# Nanobody mutations against a TfoX/Sxy regulator

The target is a transcriptional regulator of competence genes from Pseudomonadota, a member of the TfoX/Sxy family, and the sequence here may cover just one domain. The site consists mostly of strands and loops, which offer aromatic side chains and exposed backbone groups.

Target sequence: MSVVSARELALDFAERIKTLGAISVSRFFGGAGLVVAGVQFGFVMKGSLYLRVNDKTRPNFEALGAAPFTYAGRTDKVTVATYYEAPCDVVDDPDELGRWANEAHCAALAARQRSRSAKRG

Starting nanobody (VHH): QVQLQESGGGLVQAGGSLRLSCAASGTTSRISDMGWYRQAPGKERELVAGINTIGTALYADSVKSRFTISRDNAKNTVYLQMNSLKPEDTAVYYCAAWDKYSDTPSYWGQGTQVTVSS

Predicted starting complex, target first:
């Protein structure tokens, strides 16, 4: 039996998400990033889809019991609360997946603008 | 093999800024992601920030909005701009690189000390 790779699963999500135009897949820390026009809005790691969040969208993830991405070292976990696991109900519903992915892309764009302003300032 | 060399550490007052650099050499075509970890006295080494080849960054919550990671692929160099430094940021900062076939860091620098005085 073969295990579906992060890249293969990310390509499957890229095909299923219809709201963002062309989605490309990149390497991302042993997983696979989902990218539109050079902006990553999510990634796949260890069989799960993670989506970029902001303060407005994070409560929607939490209301469905989703948790932030945690990067585990050998002894400690580091929480990365800018990405949350997509809830199963969202992943299984094509219309919801498209909507939440679009919100993730908006969140990623906004975060990139803030980062560029801070670097220049 | 890949070698990583950090620079830019030092002593700074709280509220100040530092910029760390890490240059990779050797078989750099093996490198995918790069990033920074830190280790404070008596604590475990923890991820601070990472960046992939297309510039997508990932930050620990403790440093988001204060630190910015960036990367120059042509120079095989990663940078960490650290603003609004706090005494709790005091640590040895380690550059890390992922081999393109690995889920965890494969290469480590020797570290650079950052000390933030109050």
């Amino acid at each position: 039996m073969s295990v579906v790779s992060a890249r293969e699963l990310a390509l499957d999500f890229a095909e299923r998400i219809k709201t963002l135009g062309a989605i490309s897949v990149s390497r991302f820390f042993g997983g696979a990033g989902l990218v539109v026009a050079g902006v990553q809005f999510g990634f796949v790691m260890k069989g799960s889809l993670y989506l970029r969040v902001n303060d407005k969208t994070r409560p929607n993830f939490e209301a469905l019991g989703a948790a932030p991405f945690t990067y585990a070292g050998r002894t400690d976990k580091v929480t990365v609360a800018t990405y949350y696991e997509a809830p199963c109900d969202v992943v299984d519903d094509p219309d919801e997946l498209g909507r939440w992915a679009n919100e993730a892309h908006c969140a990623a764009l906004a975060a990139r603008q803030r980062s560029r302003s801070a670097k220049r300032g | 093999q890949v070698q990583l060399q950090e620079s830019g550490g030092g002593l700074v007052q709280a509220g100040g800024s530092l910029r760390l650099s890490c240059a990779a050499s050797g078989t750099t075509s093996r490198i995918s992601d790069m990033g920074w970890y830190r280790q404070a006295p008596g604590k475990e080494r923890e991820l601070v920030a990472g960046i992939n080849t297309i510039g997508t960054a990932l930050y620990a919550d403790s440093v988001k909005s204060r630190f910015t990671i960036s990367r120059d692929n042509a120079k095989n160099t990663v940078y960490l701009q650290m603003n609004s430094l706090k005494p709790e940021d005091t640590a040895v900062y380690y550059c890390a690189a992922w081999d393109k076939y690995s889920d965890t860091p494969s290469y480590w620098g020797q570290g650079t000390q950052v000390t933030v005085s109050s």

All structures and binding outcomes here are computed predictions, and none is measured in an assay. Numbering is sequential along each chain and follows no antibody scheme. Each step mutates the nanobody and compares it with the parent, the best design so far.

## Leucine 58 to isoleucine

Against the parent, the Ile58 variant is predicted to be about equivalent. Either side chain at this CDR2 position rests against target Phe28, Phe29 and Val80, suggesting that the hydrophobic patch accepts both branching patterns. Leu58 stays.

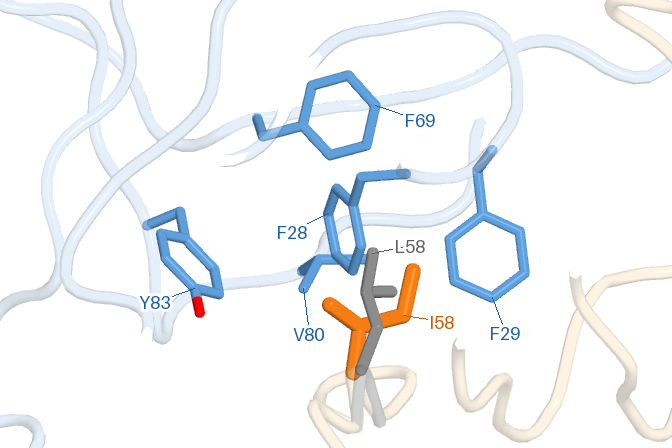
Leucine 58 to isoleucine, with the old side chain gray, the new one orange, and target Phe28, Phe29, Phe69, Val80 and Tyr83 blue. Here and below, any dashes link polar atoms that lie close in one sampled model; the description keeps to bonds found in a majority of the models.

## Isoleucine 51 to valine and leucine 58 to phenylalanine

The modelled interaction loses strength against the parent. In CDR2, residue 51 still only grazes target Phe29, and Phe58 meets the same target residues as leucine. The contacts neither explain the loss nor single out a mutation, and both are dropped.

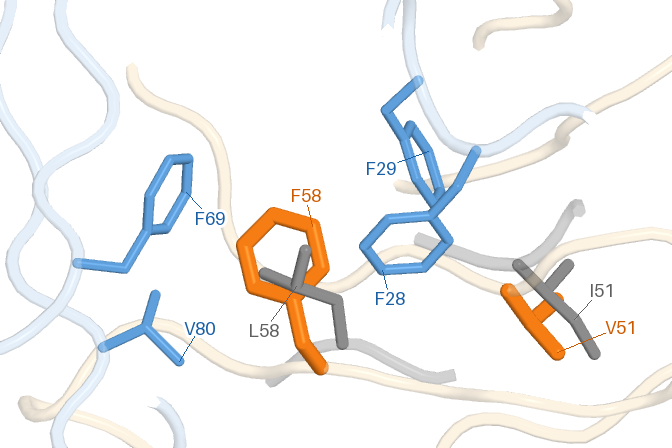
Leucine 58 to phenylalanine and isoleucine 51 to valine, with target Phe28, Phe29, Phe69 and Val80.

## Aspartate 33 to glutamate and threonine 56 to arginine

This binder is expected to bind far less avidly than the parent, which stays. In the parent, CDR1 Asp33 lies against target Phe29 and hydrogen-bonds to its backbone, while CDR2 Thr56 contacts target Phe28 and Gln40. The variant cannot be placed reliably. Both replacements are longer, so either may crowd a close fit.

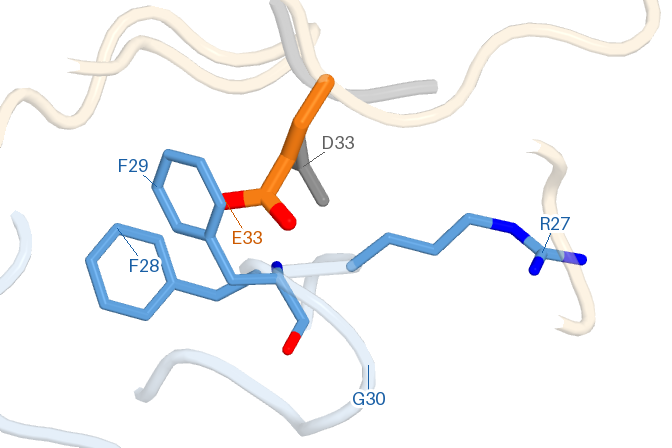
Aspartate 33 to glutamate, overlaid on the parent's pose, with target Arg27 through Gly30.

## Serine 29 to phenylalanine and tyrosine 101 to asparagine

The predicted outcome is a large gain of affinity. Binder residue 29, in CDR1, has no stable target contact before or after. In CDR3, Tyr101 has none either, and Asn101 merely brushes target Gly30.

The neighbours change more. Binder Ser102 gains a backbone-to-backbone hydrogen bond with target Gly30. Binder Asp103 leaves that glycine and bonds through its backbone to target Tyr71, while binder Lys100 loses its backbone bond to target Arg27. CDR3 appears to settle differently, though neither mutation can be credited alone. Both are carried forward.

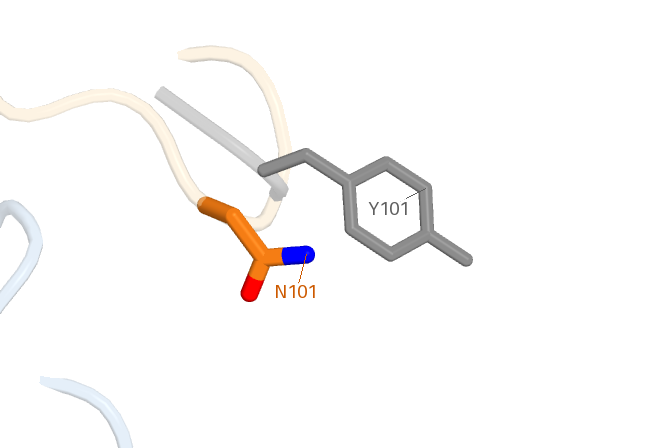
Tyrosine 101 to asparagine, with no target residue near enough to draw.

## Aspartate 103 to tyrosine

Compared with the parent, predicted binding is stronger. Tyr103 keeps the backbone hydrogen bond to target Tyr71, adds one to the backbone of target Ala72, and packs against target Met45, Lys46 and Tyr71. The ring probably covers surface that the short aspartate cannot reach, with its hydroxyl available for polar contact. Tyr103 joins the parent.

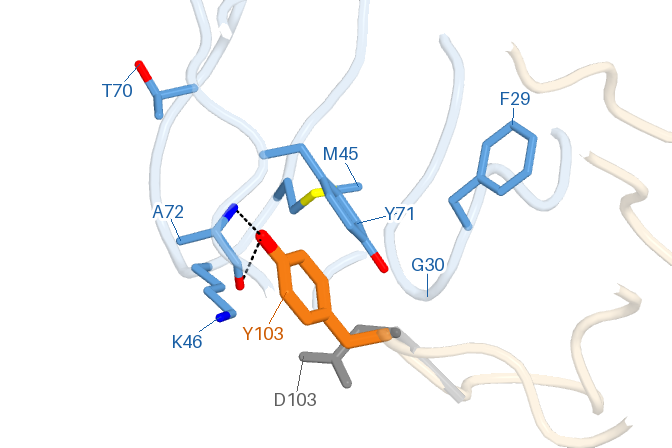
Aspartate 103 to tyrosine, with target residues including Met45, Lys46, Tyr71 and Ala72.

## Asparagine 52 to threonine and tyrosine 103 to phenylalanine

The computed interaction loses much of the parent's strength. In CDR2, Thr52 contacts target Phe29 as well as Phe28 but lacks asparagine's hydrogen bond to the target Arg27 backbone, and binder Thr56 slips off Phe28. Phe103 picks up target Gly30 but loses the Ala72 bond and the packing against Tyr71. The missing hydroxyl may matter, but so may threonine's branching. Neither is kept.

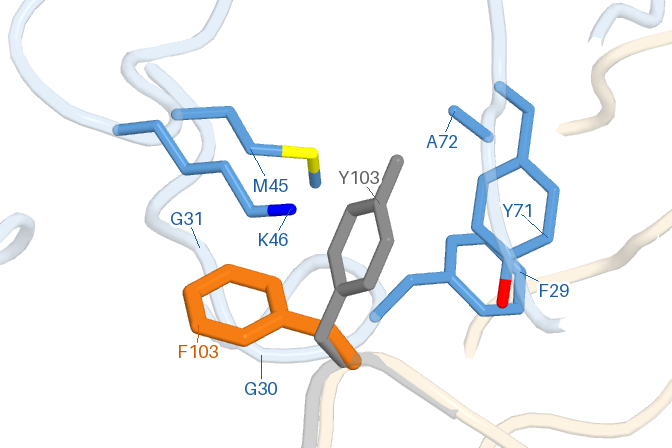
Tyrosine 103 to phenylalanine, with target residues including Gly30, Met45, Lys46, Tyr71 and Ala72.

## Asparagine 52 to tryptophan

The Trp52 binder is expected to bind far less avidly, and the parent stays. Asn52 fits against target Phe28 and the Arg27 backbone, whereas the variant has no dependable bound arrangement. An indole ring is probably too large for this space.

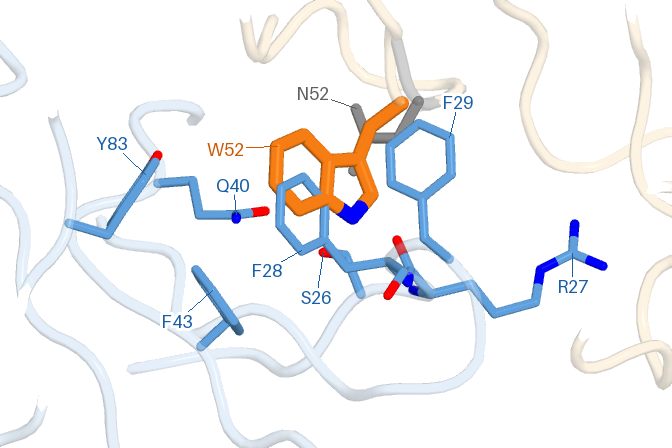
Asparagine 52 to tryptophan, overlaid on the parent's pose, with target residues including Arg27, Phe28 and Gln40.

## Threonine 104 to glutamate

The prediction is essentially no change in affinity. Thr104 in CDR3 skims target Tyr71, while Glu104 lies against target Arg74 and hydrogen-bonds to its backbone. In the framework, binder Tyr37 replaces Glu44 in packing against target Thr75, and binder Arg45 gains a backbone bond with target Asp76. The new contacts bring no evident benefit, so Thr104 stays.

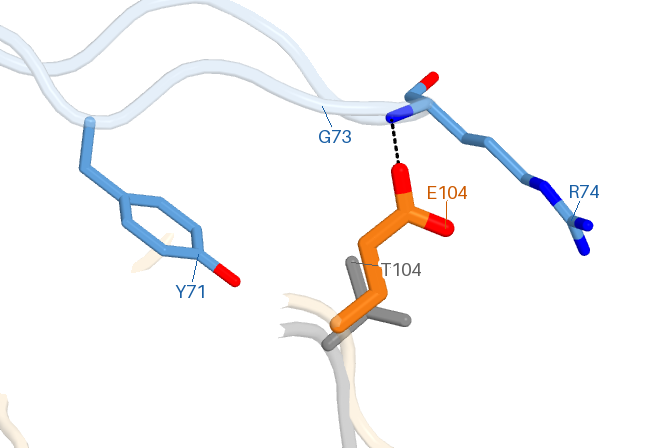
Threonine 104 to glutamate, with target Tyr71, Gly73 and Arg74.

## Lysine 100 to glutamate

Glu100 and the parent are roughly equivalent in predicted binding. This CDR3 position goes from a glancing touch on target Arg27 to packing against it. Opposite charges could attract, but no salt bridge appears. Lys100 is retained.

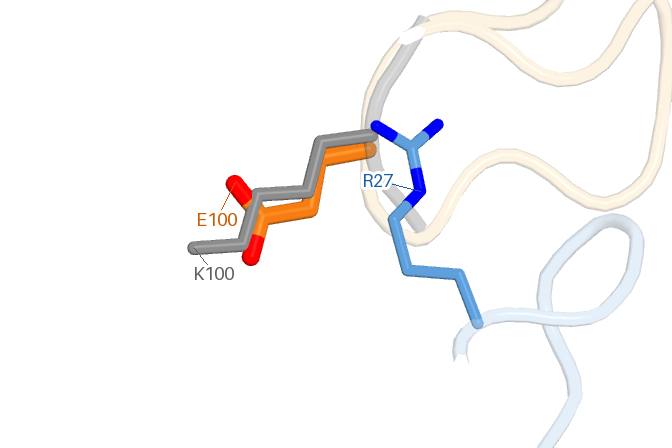
Lysine 100 to glutamate, beside target Arg27.

## Asparagine 52 to serine

The modelled interaction keeps about the strength of the parent. Ser52 still contacts target Phe28 but gives up the hydrogen bond to the Arg27 backbone. That bond therefore seems dispensable when the side chain is small. Asn52 stays.

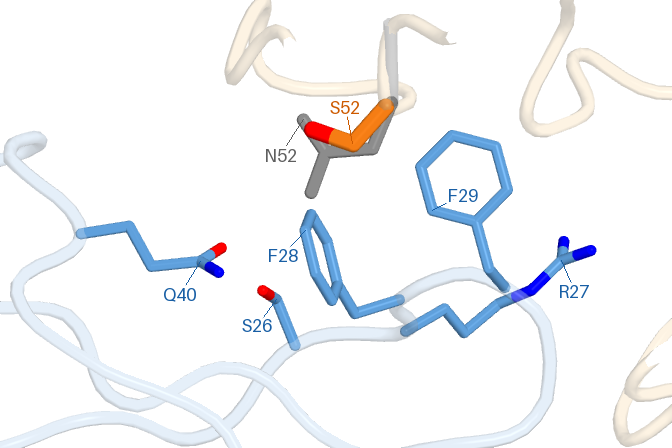
Asparagine 52 to serine, with target Ser26 through Phe29 and Gln40.

## Serine 102 to arginine

The Arg102 binder is expected to bind about as avidly as the parent. Both residues hydrogen-bond to target Gly30 from backbone to backbone, which likely explains why such different side chains serve equally at this CDR3 position. Ser102 remains.

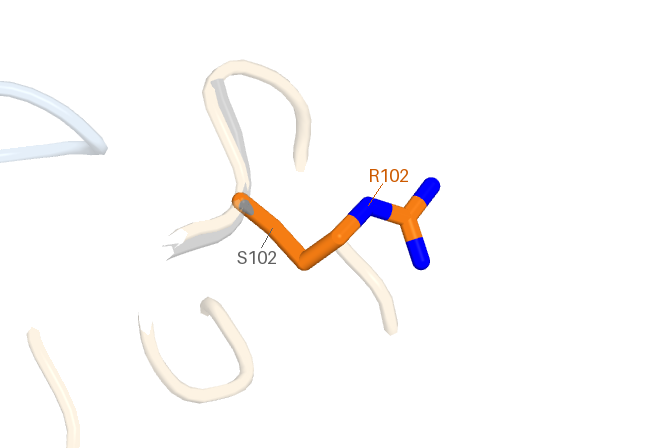
Serine 102 to arginine, with no target residue close enough to show.

## Isoleucine 51 to tyrosine

The predicted outcome is a large loss of affinity, and the mutation is dropped. Both residues have only marginal contact with target Phe29, so the interface offers no explanation. This position usually faces the nanobody's core, where a bulky ring could distort CDR2.

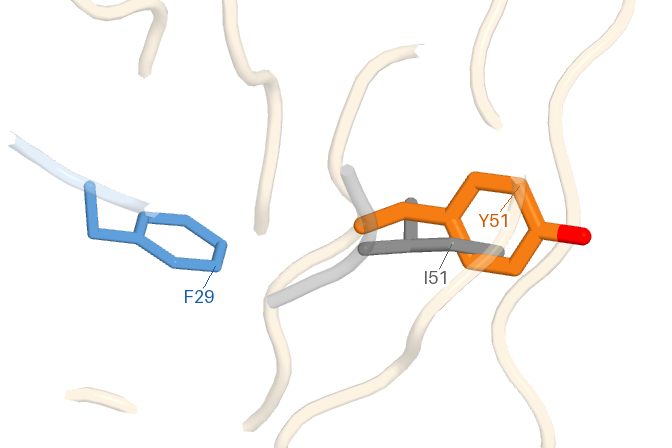
Isoleucine 51 to tyrosine, near target Phe29.

## Isoleucine 51 to phenylalanine

Against the parent, predicted binding is much weaker. Ile51 hardly reaches target Phe29, yet replacing it leaves no trustworthy model of the complex. Since tyrosine fares similarly, ring bulk is a likelier cause than the hydroxyl. Ile51 stays.

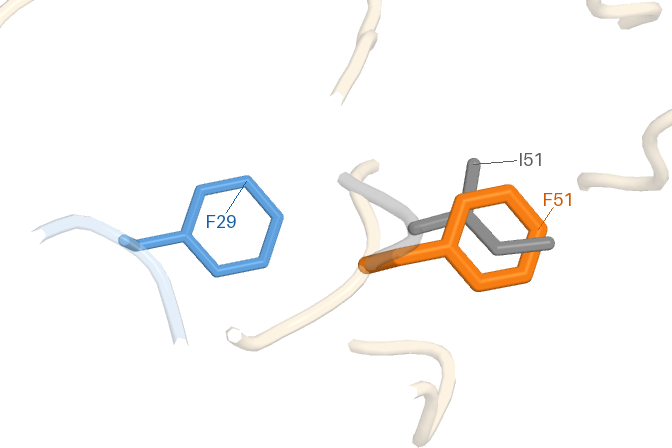
Isoleucine 51 to phenylalanine, overlaid on the parent's pose, near target Phe29.

## Tyrosine 103 to tryptophan and proline 105 to lysine

The computed interaction weakens sharply relative to the parent. There, Tyr103 engages target Met45, Lys46, Tyr71 and Ala72, and Pro105 grazes Tyr71. The variant's placement is too uncertain to give contacts. The larger ring may not fit, or losing proline may loosen CDR3. Neither mutation is kept.

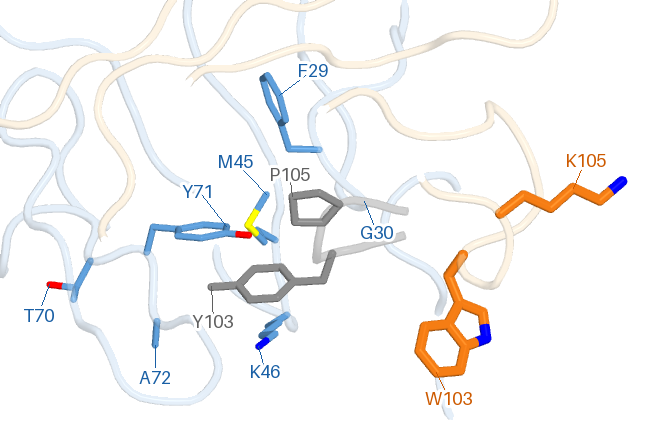
Tyrosine 103 to tryptophan and proline 105 to lysine, overlaid on the parent's pose, with target residues including Met45, Lys46 and Tyr71.

## Tyrosine 59 to valine

The Val59 binder is expected to bind more avidly than the parent. Like tyrosine, valine at this CDR2 position only brushes target Thr79 and Val80. Nearby, however, binder Asn52 gains a hydrogen bond to target Gln40, and binder Leu58 reaches target Phe69. The benefit seems indirect, perhaps through closer seating of CDR2. Val59 is carried forward.

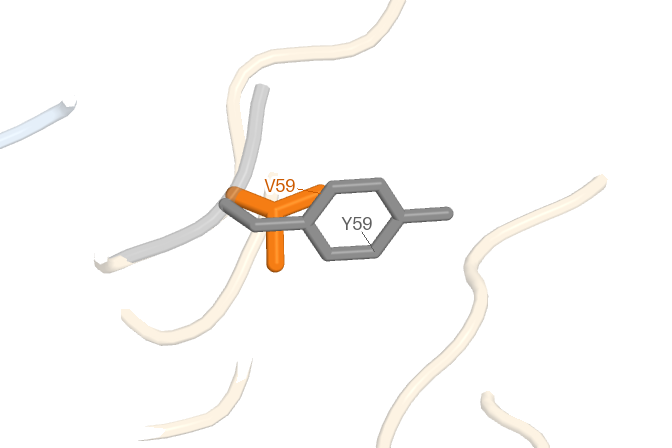
Tyrosine 59 to valine, with no target residue within drawing range.

## Glycine 50 to serine and threonine 104 to isoleucine

The prediction is a loss of affinity. In CDR2, Ser50 presses against target Phe29, which glycine scarcely meets, while residue 104 still only skims target Tyr71. Serine may crowd the Phe29 ring with a polar group, but its effect is not isolated. Both mutations are dropped.

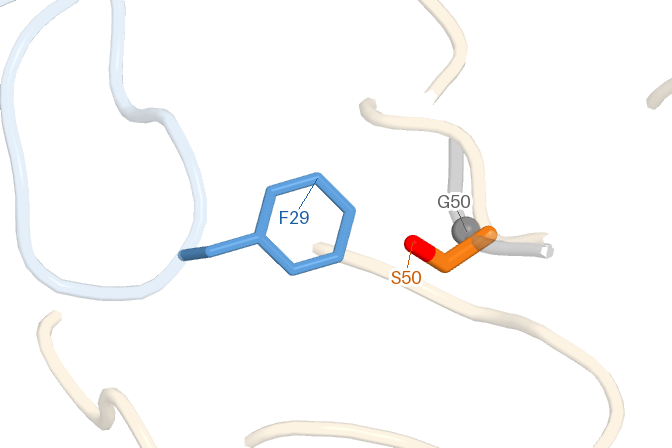
Glycine 50 to serine, beside target Phe29.

## Tryptophan 98 to glutamine

Compared with the parent, predicted binding is far weaker. Trp98 in CDR3 lies against target Phe29, and the glutamine variant finds no convincing position on the target. A flexible amide probably cannot replace the broad aromatic surface. Trp98 stays.

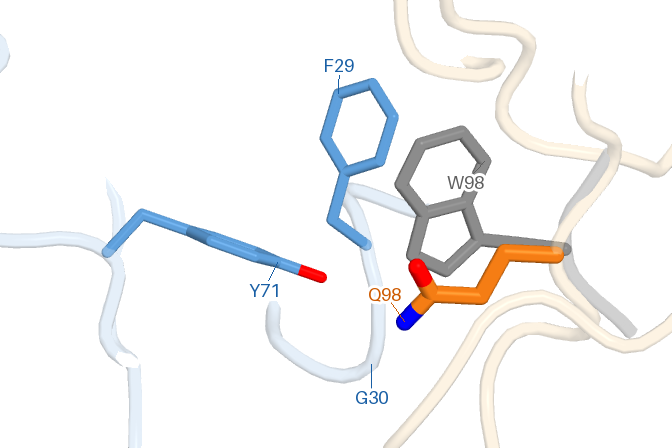
Tryptophan 98 to glutamine, overlaid on the parent's pose, with target Phe29, Gly30 and Tyr71.

## Isoleucine 54 to phenylalanine and tyrosine 103 to glutamate

The modelled interaction loses strength against the parent. CDR2 residue 54 shifts from target Val35 to Ser26. Glu103 keeps its backbone bond to target Tyr71, touches Gly30 and forms a salt bridge with Lys46, but gives up tyrosine's packing and the Ala72 bond.

Elsewhere, binder Leu47 gains target Val78, binder Trp98 replaces Tyr37 in bonding to target Tyr71, and binder Asn52 loses its bond to target Gln40. The salt bridge apparently cannot offset the combined changes, and neither mutation is kept.

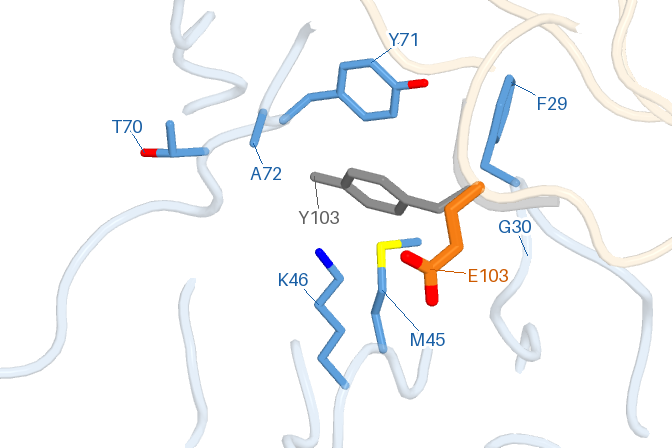
Tyrosine 103 to glutamate, with target residues including Gly30, Met45, Lys46 and Tyr71.

## The resulting design

The best design carries serine 29 to phenylalanine, tyrosine 59 to valine, tyrosine 101 to asparagine and aspartate 103 to tyrosine. It is predicted to bind far better than the starting nanobody, and its interface is modelled with confidence.

Final sequence: QVQLQESGGGLVQAGGSLRLSCAASGTTFRISDMGWYRQAPGKERELVAGINTIGTALVADSVKSRFTISRDNAKNTVYLQMNSLKPEDTAVYYCAAWDKNSYTPSYWGQGTQVTVSS

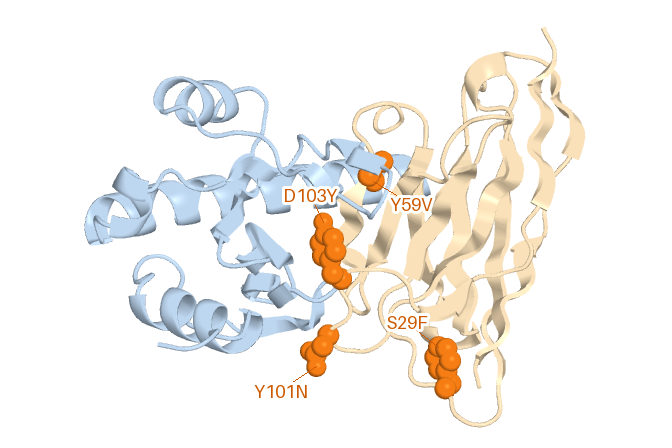
The whole final complex, with the target pale blue, the binder pale orange and side chains that differ from the start as orange spheres.

## What this target wants from a binder

The predictions favor hydrophobic cover for target Phe28 and Phe29, supplied by binder Trp98 and an aliphatic leucine or isoleucine at 58. Compact binder residues surround them: Asp33, Gly50, Thr56, and asparagine or serine at 52.

Around target Tyr71, they favor tyrosine at binder position 103, which combines ring packing with a hydrogen bond to the target Ala72 backbone. Framework Tyr37 and Leu47 also contact target Tyr71, while Glu44 and Asp61 bond to target Thr75 and Thr79, although no step tests these framework residues. Binder positions 100, 102 and 104 accept the charged replacements tried without improving.

Binder residues with little direct contact matter too. The predictions favor Ile51, Val59, and Phe29 together with Asn101. They argue against aromatic rings at 51, tryptophan at 52 and glutamine at 98. Replacing Tyr103, lengthening residues 33 and 56, or introducing Ser50 or Phe58 also looks risky, though that evidence comes only from paired mutations.